Our target is a peptidyl-prolyl cis-trans isomerase from Acidimicrobiales, or possibly one domain of it: MCITEGEPLEAEVVTTEGTFVIALDTAAAPTMANNFASLARYRYFDGTRFHRLIPGFVVQGGSSGVPDEGRGGPGYSLPDIEKPTDGYQAGDVAMARADEVSGSQFFVVVENGGEQLTNEYPRFGTVTSGMDVVDQIVTAGSDDGTPTRDVLIETVTIRTPTA

Our starting design is a 78-residue minibinder: SRYLTEEEIDEIMAEAVAEIESLPPEYPKARFFVTIYDENGKVLKDVFLRLSQPLETISKIIKAAFRKRGFEIGIILL

In silico complex, binder last:
């Protein structure tokens, strides 16, 4: 594990439509937070897009696009752990999944979207800055999640919070 | 190999959803974005479902419905 549990870490996500910052929950979700941070440090997310955008629900990205964006990942899955018991609020960040947790695909809950989720997605962070950017990004979405314009991740920088 | 038509895929999905909905609900209705793909990796269907079952149950029932028609498929959920 490249991070210390409980270590205050955040991810600055620079997109083509602005920047948002995720406070990583290294205490409650050390496995998922470490994985996200490790991928970010390897520049895995650079140039990927938010391929599923559903207003009132989620902003989803983190796919490699191989073999396609729905299935895209880093070549591994993560264990079925670190799931919440108390649902999801706007700004919560969680791992997407199939039978197993995605190795890289993640989503940000927008508005009342958490009311439509079961507690089956590991929550590993919360947006602490730039939620207005996330809300803008989801306007590129549709009811079926198909983006009406491309929003790309340019960089994800892992850092210690300044405050 | 035999190909599934769009109509056949829709019929199989409707059967699977009906079976899932026949089960006692385990959750309030939740959203699931489901991608179904064939053995060659081609996407057969992307569909948004509202269901009251855990992911494992949904996945198993959909796969079983396709298998009854002689097709092995992969499935991805949100």
């Amino acid at each position: 594990m490249c991070i210390t549990e409980g270590e205050p870490l955040e991810a600055e996500v620079v997109t083509t439509e602005g920047t948002f910052v995720i406070a990583l929950d290294t205490a409650a979700a050390p496995t998922m937070a470490n994985n996200f941070a490790s991928l970010a440090r390897y520049r895995y997310f650079d140039g990927t897009r938010f391929h599923r955008l559903i207003p009132g629900f989620v902003v989803q990205g983190g796919s490699s696009g191989v073999p396609d964006e729905g299935r895209g990942g880093p070549g591994y899955s993560l264990p079925d752990i670190e799931k919440p018991t108390d649902g999801y609020q706007a700004g919560d960040v969680a791992m997407a999944r199939a039978d197993e947790v995605s190795g890289s695909q993640f989503f940000v809950v927008v508005e009342n979207g958490g009311e439509q989720l079961t507690n089956e997605y590991p929550r590993f962070g919360t947006v602490t800055s730039g939620m207005d950017v996330v809300d803008q990004i989801v306007t590129a979405g549709s009811d079926d999640g198909t983006p009406t314009r491309d929003v790309l991740i340019e960089t994800v920088t892992i850092r210690t919070p300044t405050a | 190999s035999r190909y599934l038509t769009e109509e056949e895929i829709d019929e199989i999905m409707a059967e699977a959803v009906a079976e899932i909905e026949s089960l006692p609900p385990e959750y309030p209705k939740a959203r699931f974005f489901v991608t179904i793909y064939d053995e060659n990796g081609k996407v057969l269907k992307d569909v948004f479902l509202r269901l009251s079952q855990p992911l494992e149950t949904i996945s198993k029932i959909i796969k079983a419905a396709f298998r009854k028609r002689g097709f092995e498929i992969g499935i991805i959920l949100l």

The site spans a stretch of target strands carrying R52 and F57, along with Q116 and the loops around R71, R97 to D99, and T118 to Y121. The binder meets it with its strands, its second helix and its loops, including the last residue, L78. Every structure and effect we discuss comes from computer prediction, with nothing measured. Each step mutates the best design so far, the incumbent, and is compared with it.

We begin at the binder's very end with L78->N, and predicted affinity falls. The leucine lies against the target's F57 and Y121, and its backbone hydrogen bonds to that of R97. Asparagine gives no reliable pose, probably because a polar amide is a poor partner for those aromatic rings.

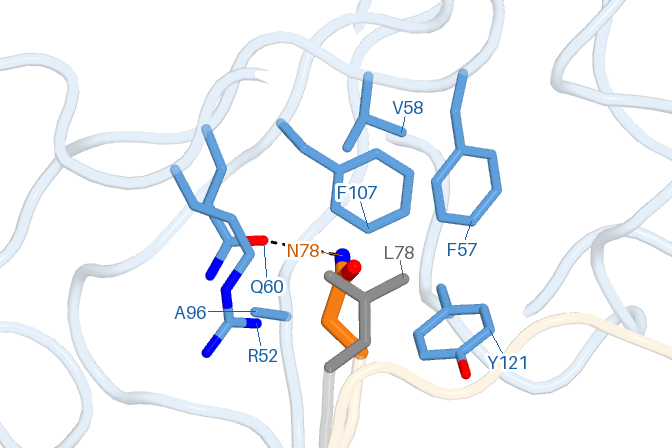
L78->N near target F57 and Y121, with the old side chain gray, the new one orange and target residues blue. Dashes in these pictures mark polar contacts in a single prediction; some don't hold up in repeat predictions, and the text doesn't count them.

Next comes A30->G, in the binder's first strand, and predicted affinity drops. Alanine only grazes target Q116, L117 and T118, yet with glycine the model cannot place the binder confidently. Extra backbone flexibility may unsettle the strand.

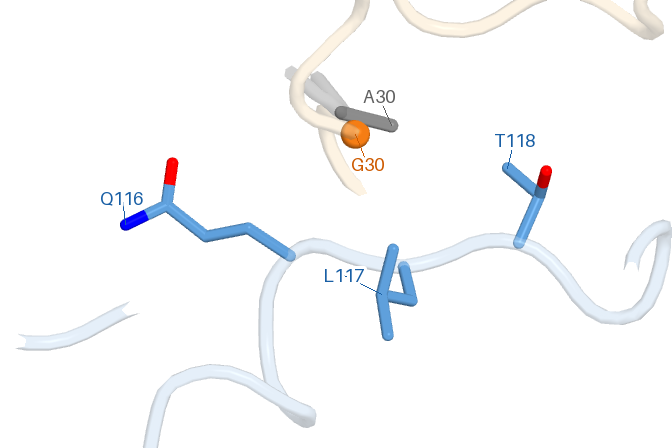
A30->G beside target Q116, L117 and T118.

With A30->V, predicted affinity also falls, and the placement is again uncertain. Valine usually suits strands, so perhaps there is no room for its branch. Alanine's faint contacts explain neither result well.

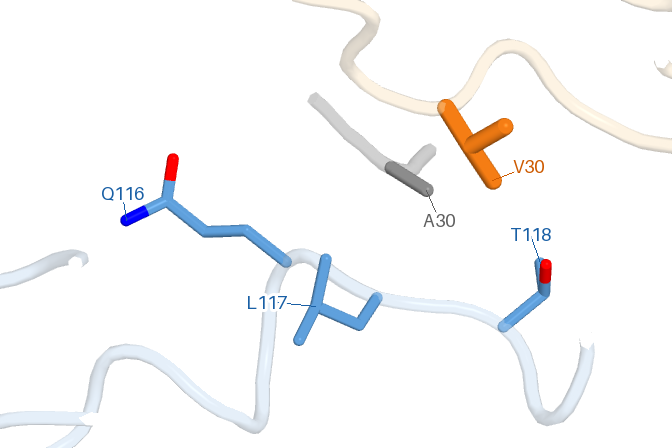
A30->V with target Q116, L117 and T118.

L78->D lowers predicted affinity. No dependable pose takes the place of leucine's packing on target F57 and Y121. A charge is presumably costly to bury on that nonpolar surface.

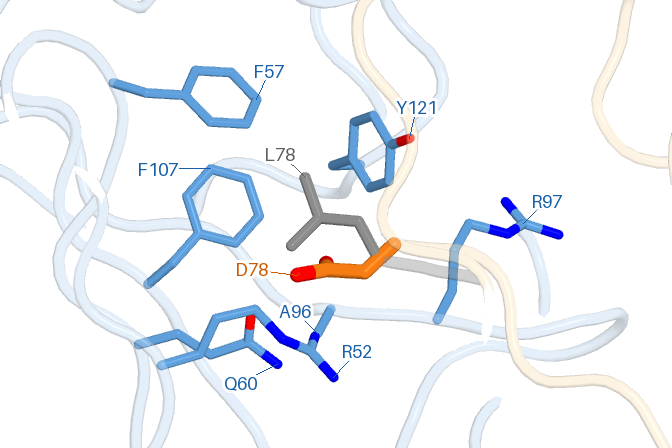
L78->D, laid onto the earlier design's pose, near target F57, R97 and Y121.

For R31->Y, in the first strand, predicted affinity holds steady. Tyrosine keeps arginine's packing on target F57 and Q116 and the backbone pairing with Q116, losing only the side-chain hydrogen bond to Q116. That bond seems dispensable here, but with no gain the incumbent stays.

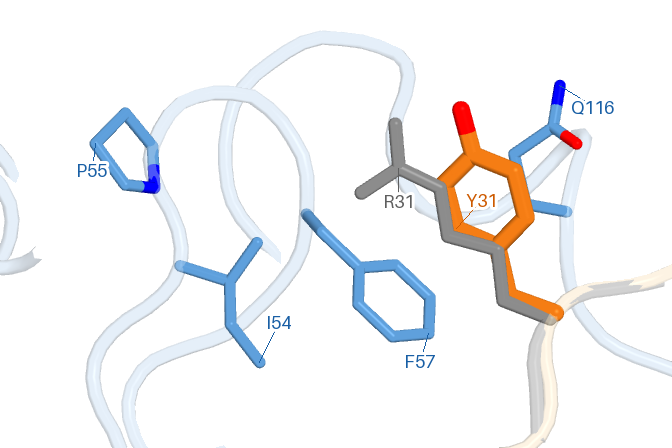
R31->Y beside target F57 and Q116.

The pair R31->H/L78->F brings predicted affinity down. Both original residues rest on target F57, and the variant has no trustworthy pose. The ring at 78 may fit less well than leucine, though we cannot separate its effect from the histidine's.

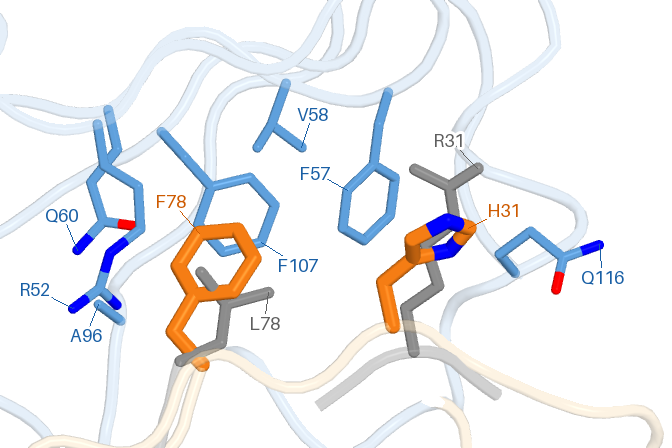
R31->H/L78->F among target F57, F107 and Q116.

Y27->E leaves predicted affinity about level. This loop tyrosine leans on target T118, while the glutamate variant cannot be positioned with confidence. That is weak evidence that the ring is expendable, and we keep it.

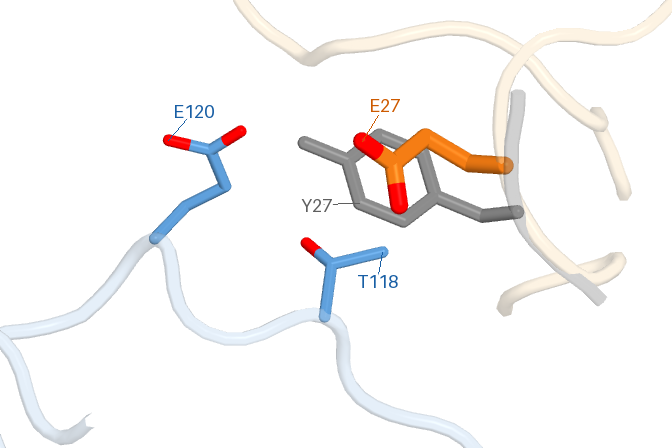
Y27->E near target T118 and E120.

Now F32->R, in the first strand, and predicted affinity rises. Phenylalanine hardly reaches target T118, E120 and Y121. Arginine forms a salt bridge with E120 and hydrogen bonds to the other two, so a long, positive donor appears to suit this polar loop. Elsewhere, binder Y27 settles on E120 and binder Y37 gains contacts with target G72 and Q105, while binder G41 and I76 let go of target R71 and L78 loses its backbone bond to R97. This design becomes the incumbent.

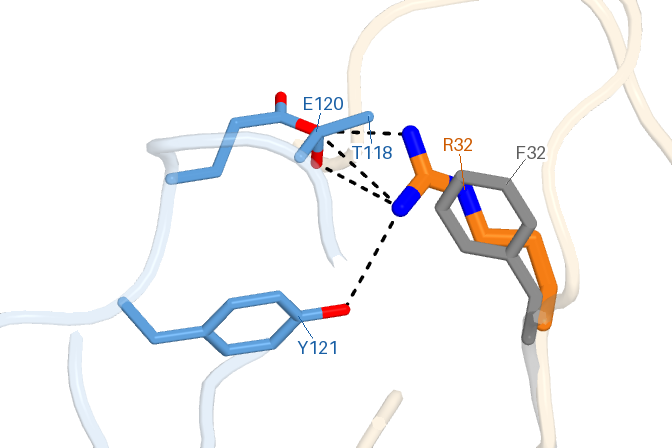
F32->R facing target T118, E120 and Y121.

After L55->N/E72->D, predicted affinity is essentially unchanged. In the second helix, asparagine keeps leucine's contacts with target R97 and E120 and trades packing on Y121 for a hydrogen bond. The loop aspartate turns a glancing contact with target R71 into a salt bridge. But binder R32 loses its bonds to T118 and Y121, so gains and losses may cancel. We adopt neither mutation.

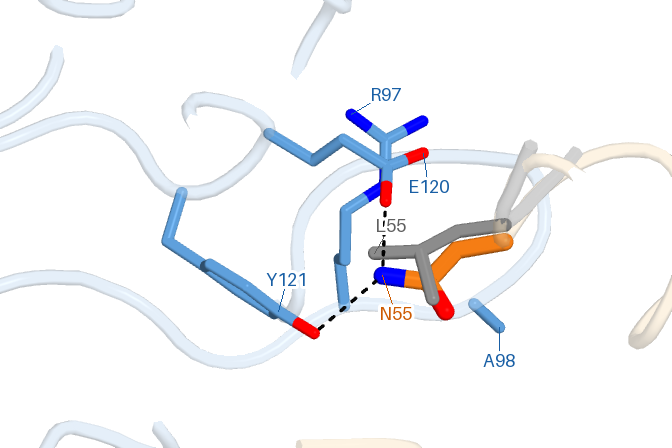
L55->N next to target R97, E120 and Y121.

D46->N, in the second strand, makes no real difference to predicted affinity. The salt bridge with target R52 fades to a light touch, and binder Y37 shifts from target G72 to G70. The bridge apparently contributes little, and the aspartate stays.

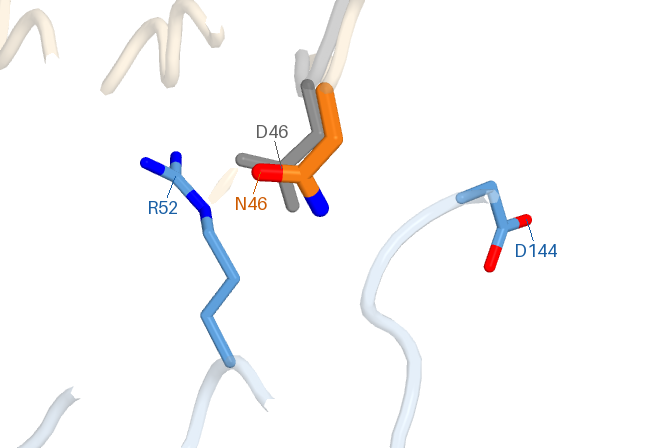
D46->N near target R52 and D144.

With Y27->F/V34->E, predicted affinity falls sharply. Binder Y27 packs on target E120, V34 has no steady target contact, and the variant yields no convincing pose. A charge at 34 could disturb the binder's own strand packing, but the lost hydroxyl at 27 might matter too.

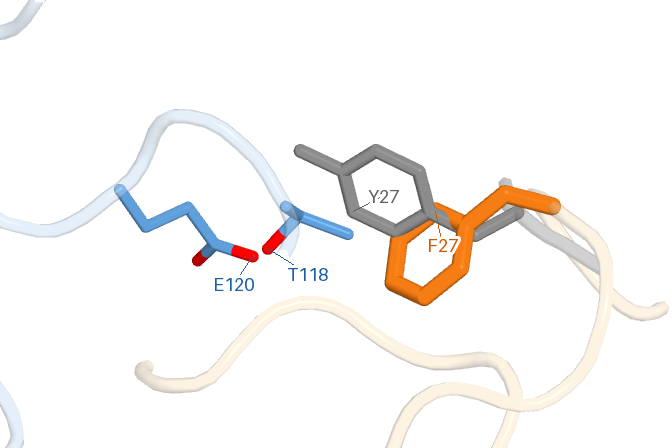
Y27->F beside target T118 and E120.

E56->D, in the second helix, raises predicted affinity. Glutamate touches target D99 but comes close to the negative charge of target D80. The shorter aspartate keeps the first contact and withdraws from the second, plausibly easing repulsion. We carry it forward.

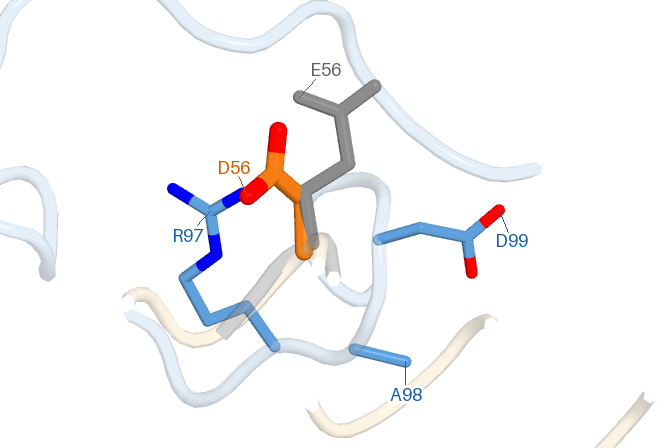
E56->D alongside target R97, A98 and D99.

Then comes F48->Q/L55->A, and predicted affinity rises strongly. In the second strand, phenylalanine has no steady target contact, and glutamine just brushes target D143 and D144. Alanine gives up leucine's packing on target E120 and Y121 but keeps R97 and the backbone hydrogen bond to E120. Binder R31 trades packing on target F57 and Q116 for a salt bridge with D143, binder I76 gains target R97, and binder R32 loses its bond to T118.

The smaller side chain may let the binder seat differently, though neither mutation can take the credit alone. Binder D56 is also near target D80 again, so that repulsion seems tolerable. Both mutations join the incumbent.

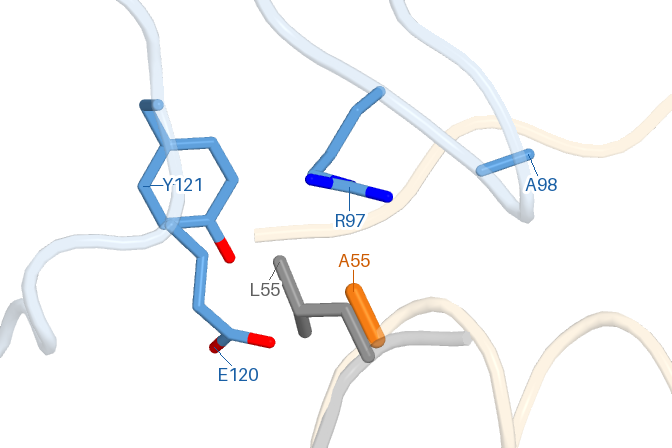
L55->A against target R97, E120 and Y121.

Under E39->M/A55->D, predicted affinity drops steeply. The loop glutamate only skims target D68 and R71, whereas the alanine sits right against R97 and E120. No reliable pose emerges. An acid beside E120 is a likely culprit, although the methionine may share the blame.

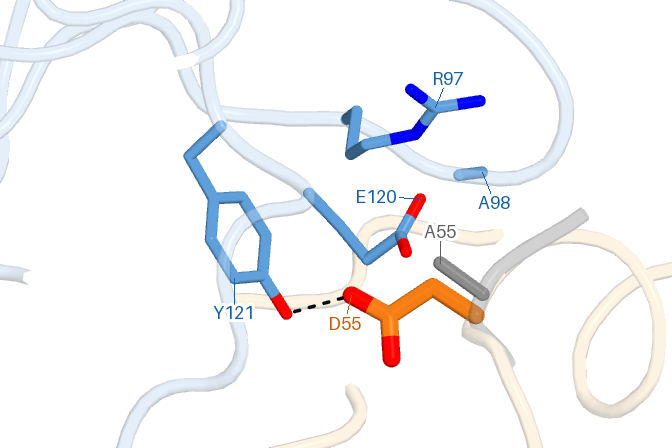
A55->D near target R97, E120 and Y121.

I76->W, in the third strand, sends predicted affinity far down. Isoleucine packs on target R97, S102 and Q105, and tryptophan adds A96 and A98. Meanwhile binder Y37 loses target G72 and Q105, and binder D46 loses target R52, although R31 regains F57 and Q116. The bulky ring seems to win its contacts by displacing neighbours.

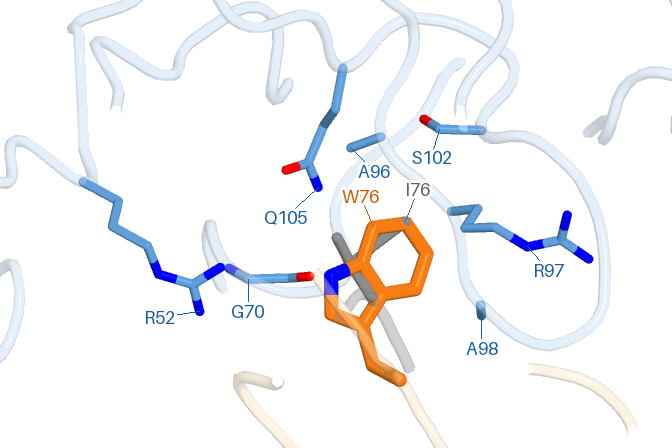
I76->W among target A96, R97, A98, S102 and Q105.

For A55->E, the fall in predicted affinity is large. Glutamate adds packing and hydrogen bonds to target T118 and Y121, but puts its charge next to E120. Binder R32 loses its links to E120 and Y121, and binder R31 its bridge to D143. This single mutation strengthens the suspicion that an acid at 55 repels E120 and disrupts the arginine's hold.

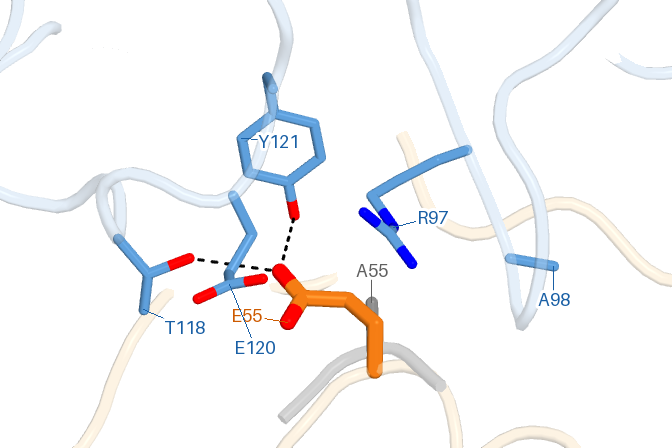
A55->E with target R97, T118, E120 and Y121.

D46->Y/I76->Y cuts predicted affinity heavily. Tyrosine at 46 gives up the salt bridge to target R52. At 76 it keeps isoleucine's partners, reaches target R71 and hydrogen bonds to S102, while binder R31 loses D143 and Y37 loses G72. The earlier single mutations point toward bulk at 76 more than the lost bridge at 46, but either ring could be at fault.

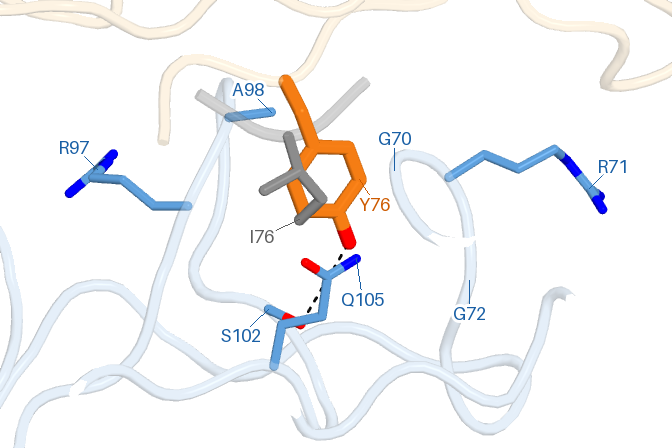
I76->Y near target R71, R97, S102 and Q105.

With L77->F, also in the third strand, predicted affinity falls a long way. The backbone pairing with target R97 survives and the ring adds packing on A98. Yet binder R31 parts from target D143, and Y37 from G72 and Q105. Again, a local gain appears to shift the binder at the expense of other contacts.

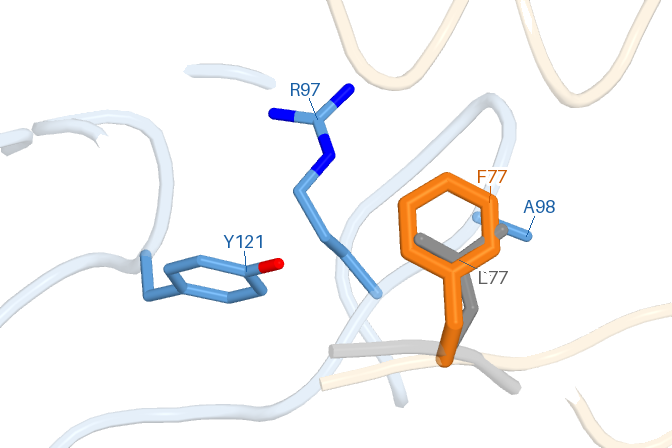
L77->F beside target R97, A98 and Y121.

The best design overall carries F32->R/F48->Q/L55->A/E56->D, with a confidently modelled interface and predicted affinity far above the start: SRYLTEEEIDEIMAEAVAEIESLPPEYPKARRFVTIYDENGKVLKDVQLRLSQPADTISKIIKAAFRKRGFEIGIILL

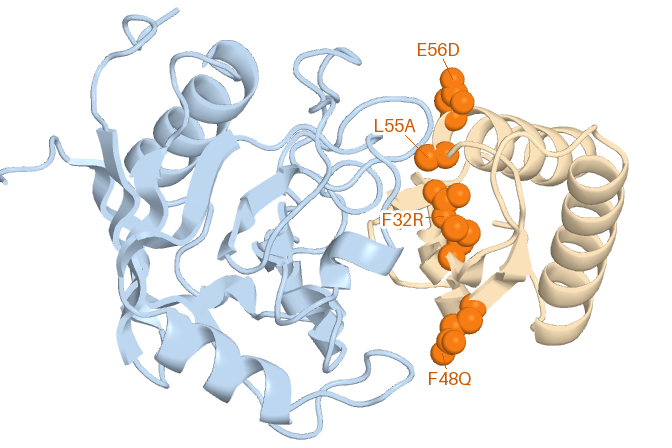
The final complex, with the target pale blue, the binder pale orange and side chains that differ from the start as orange spheres.

So what does this target want? The predictions favor aliphatic residues at the binder's end: I76 against target R97, S102 and Q105, L77 pairing its backbone with R97, and L78 on the nonpolar patch of F57, V58, A96, F107 and Y121. They favor arginine at binder 32 for target E120 and Y121, alanine at 30, a small uncharged residue at 55 together with glutamine at 48, and the shorter acid at 56.

In the final model, binder R31 pairs with target D143, F33 covers target R52, I54 and F57, and Y37 reaches target R71, G72 and Q105. Binder S59, K60 and K63 gather around target D99. Of these, only R31 is varied, and only before its salt bridge forms.

The predictions argue against an acid at binder 55, a polar or charged side chain at 78, and aromatic bulk at 76 or 77. On this surface, an added contact tends to help only if the rest of the binder stays well seated.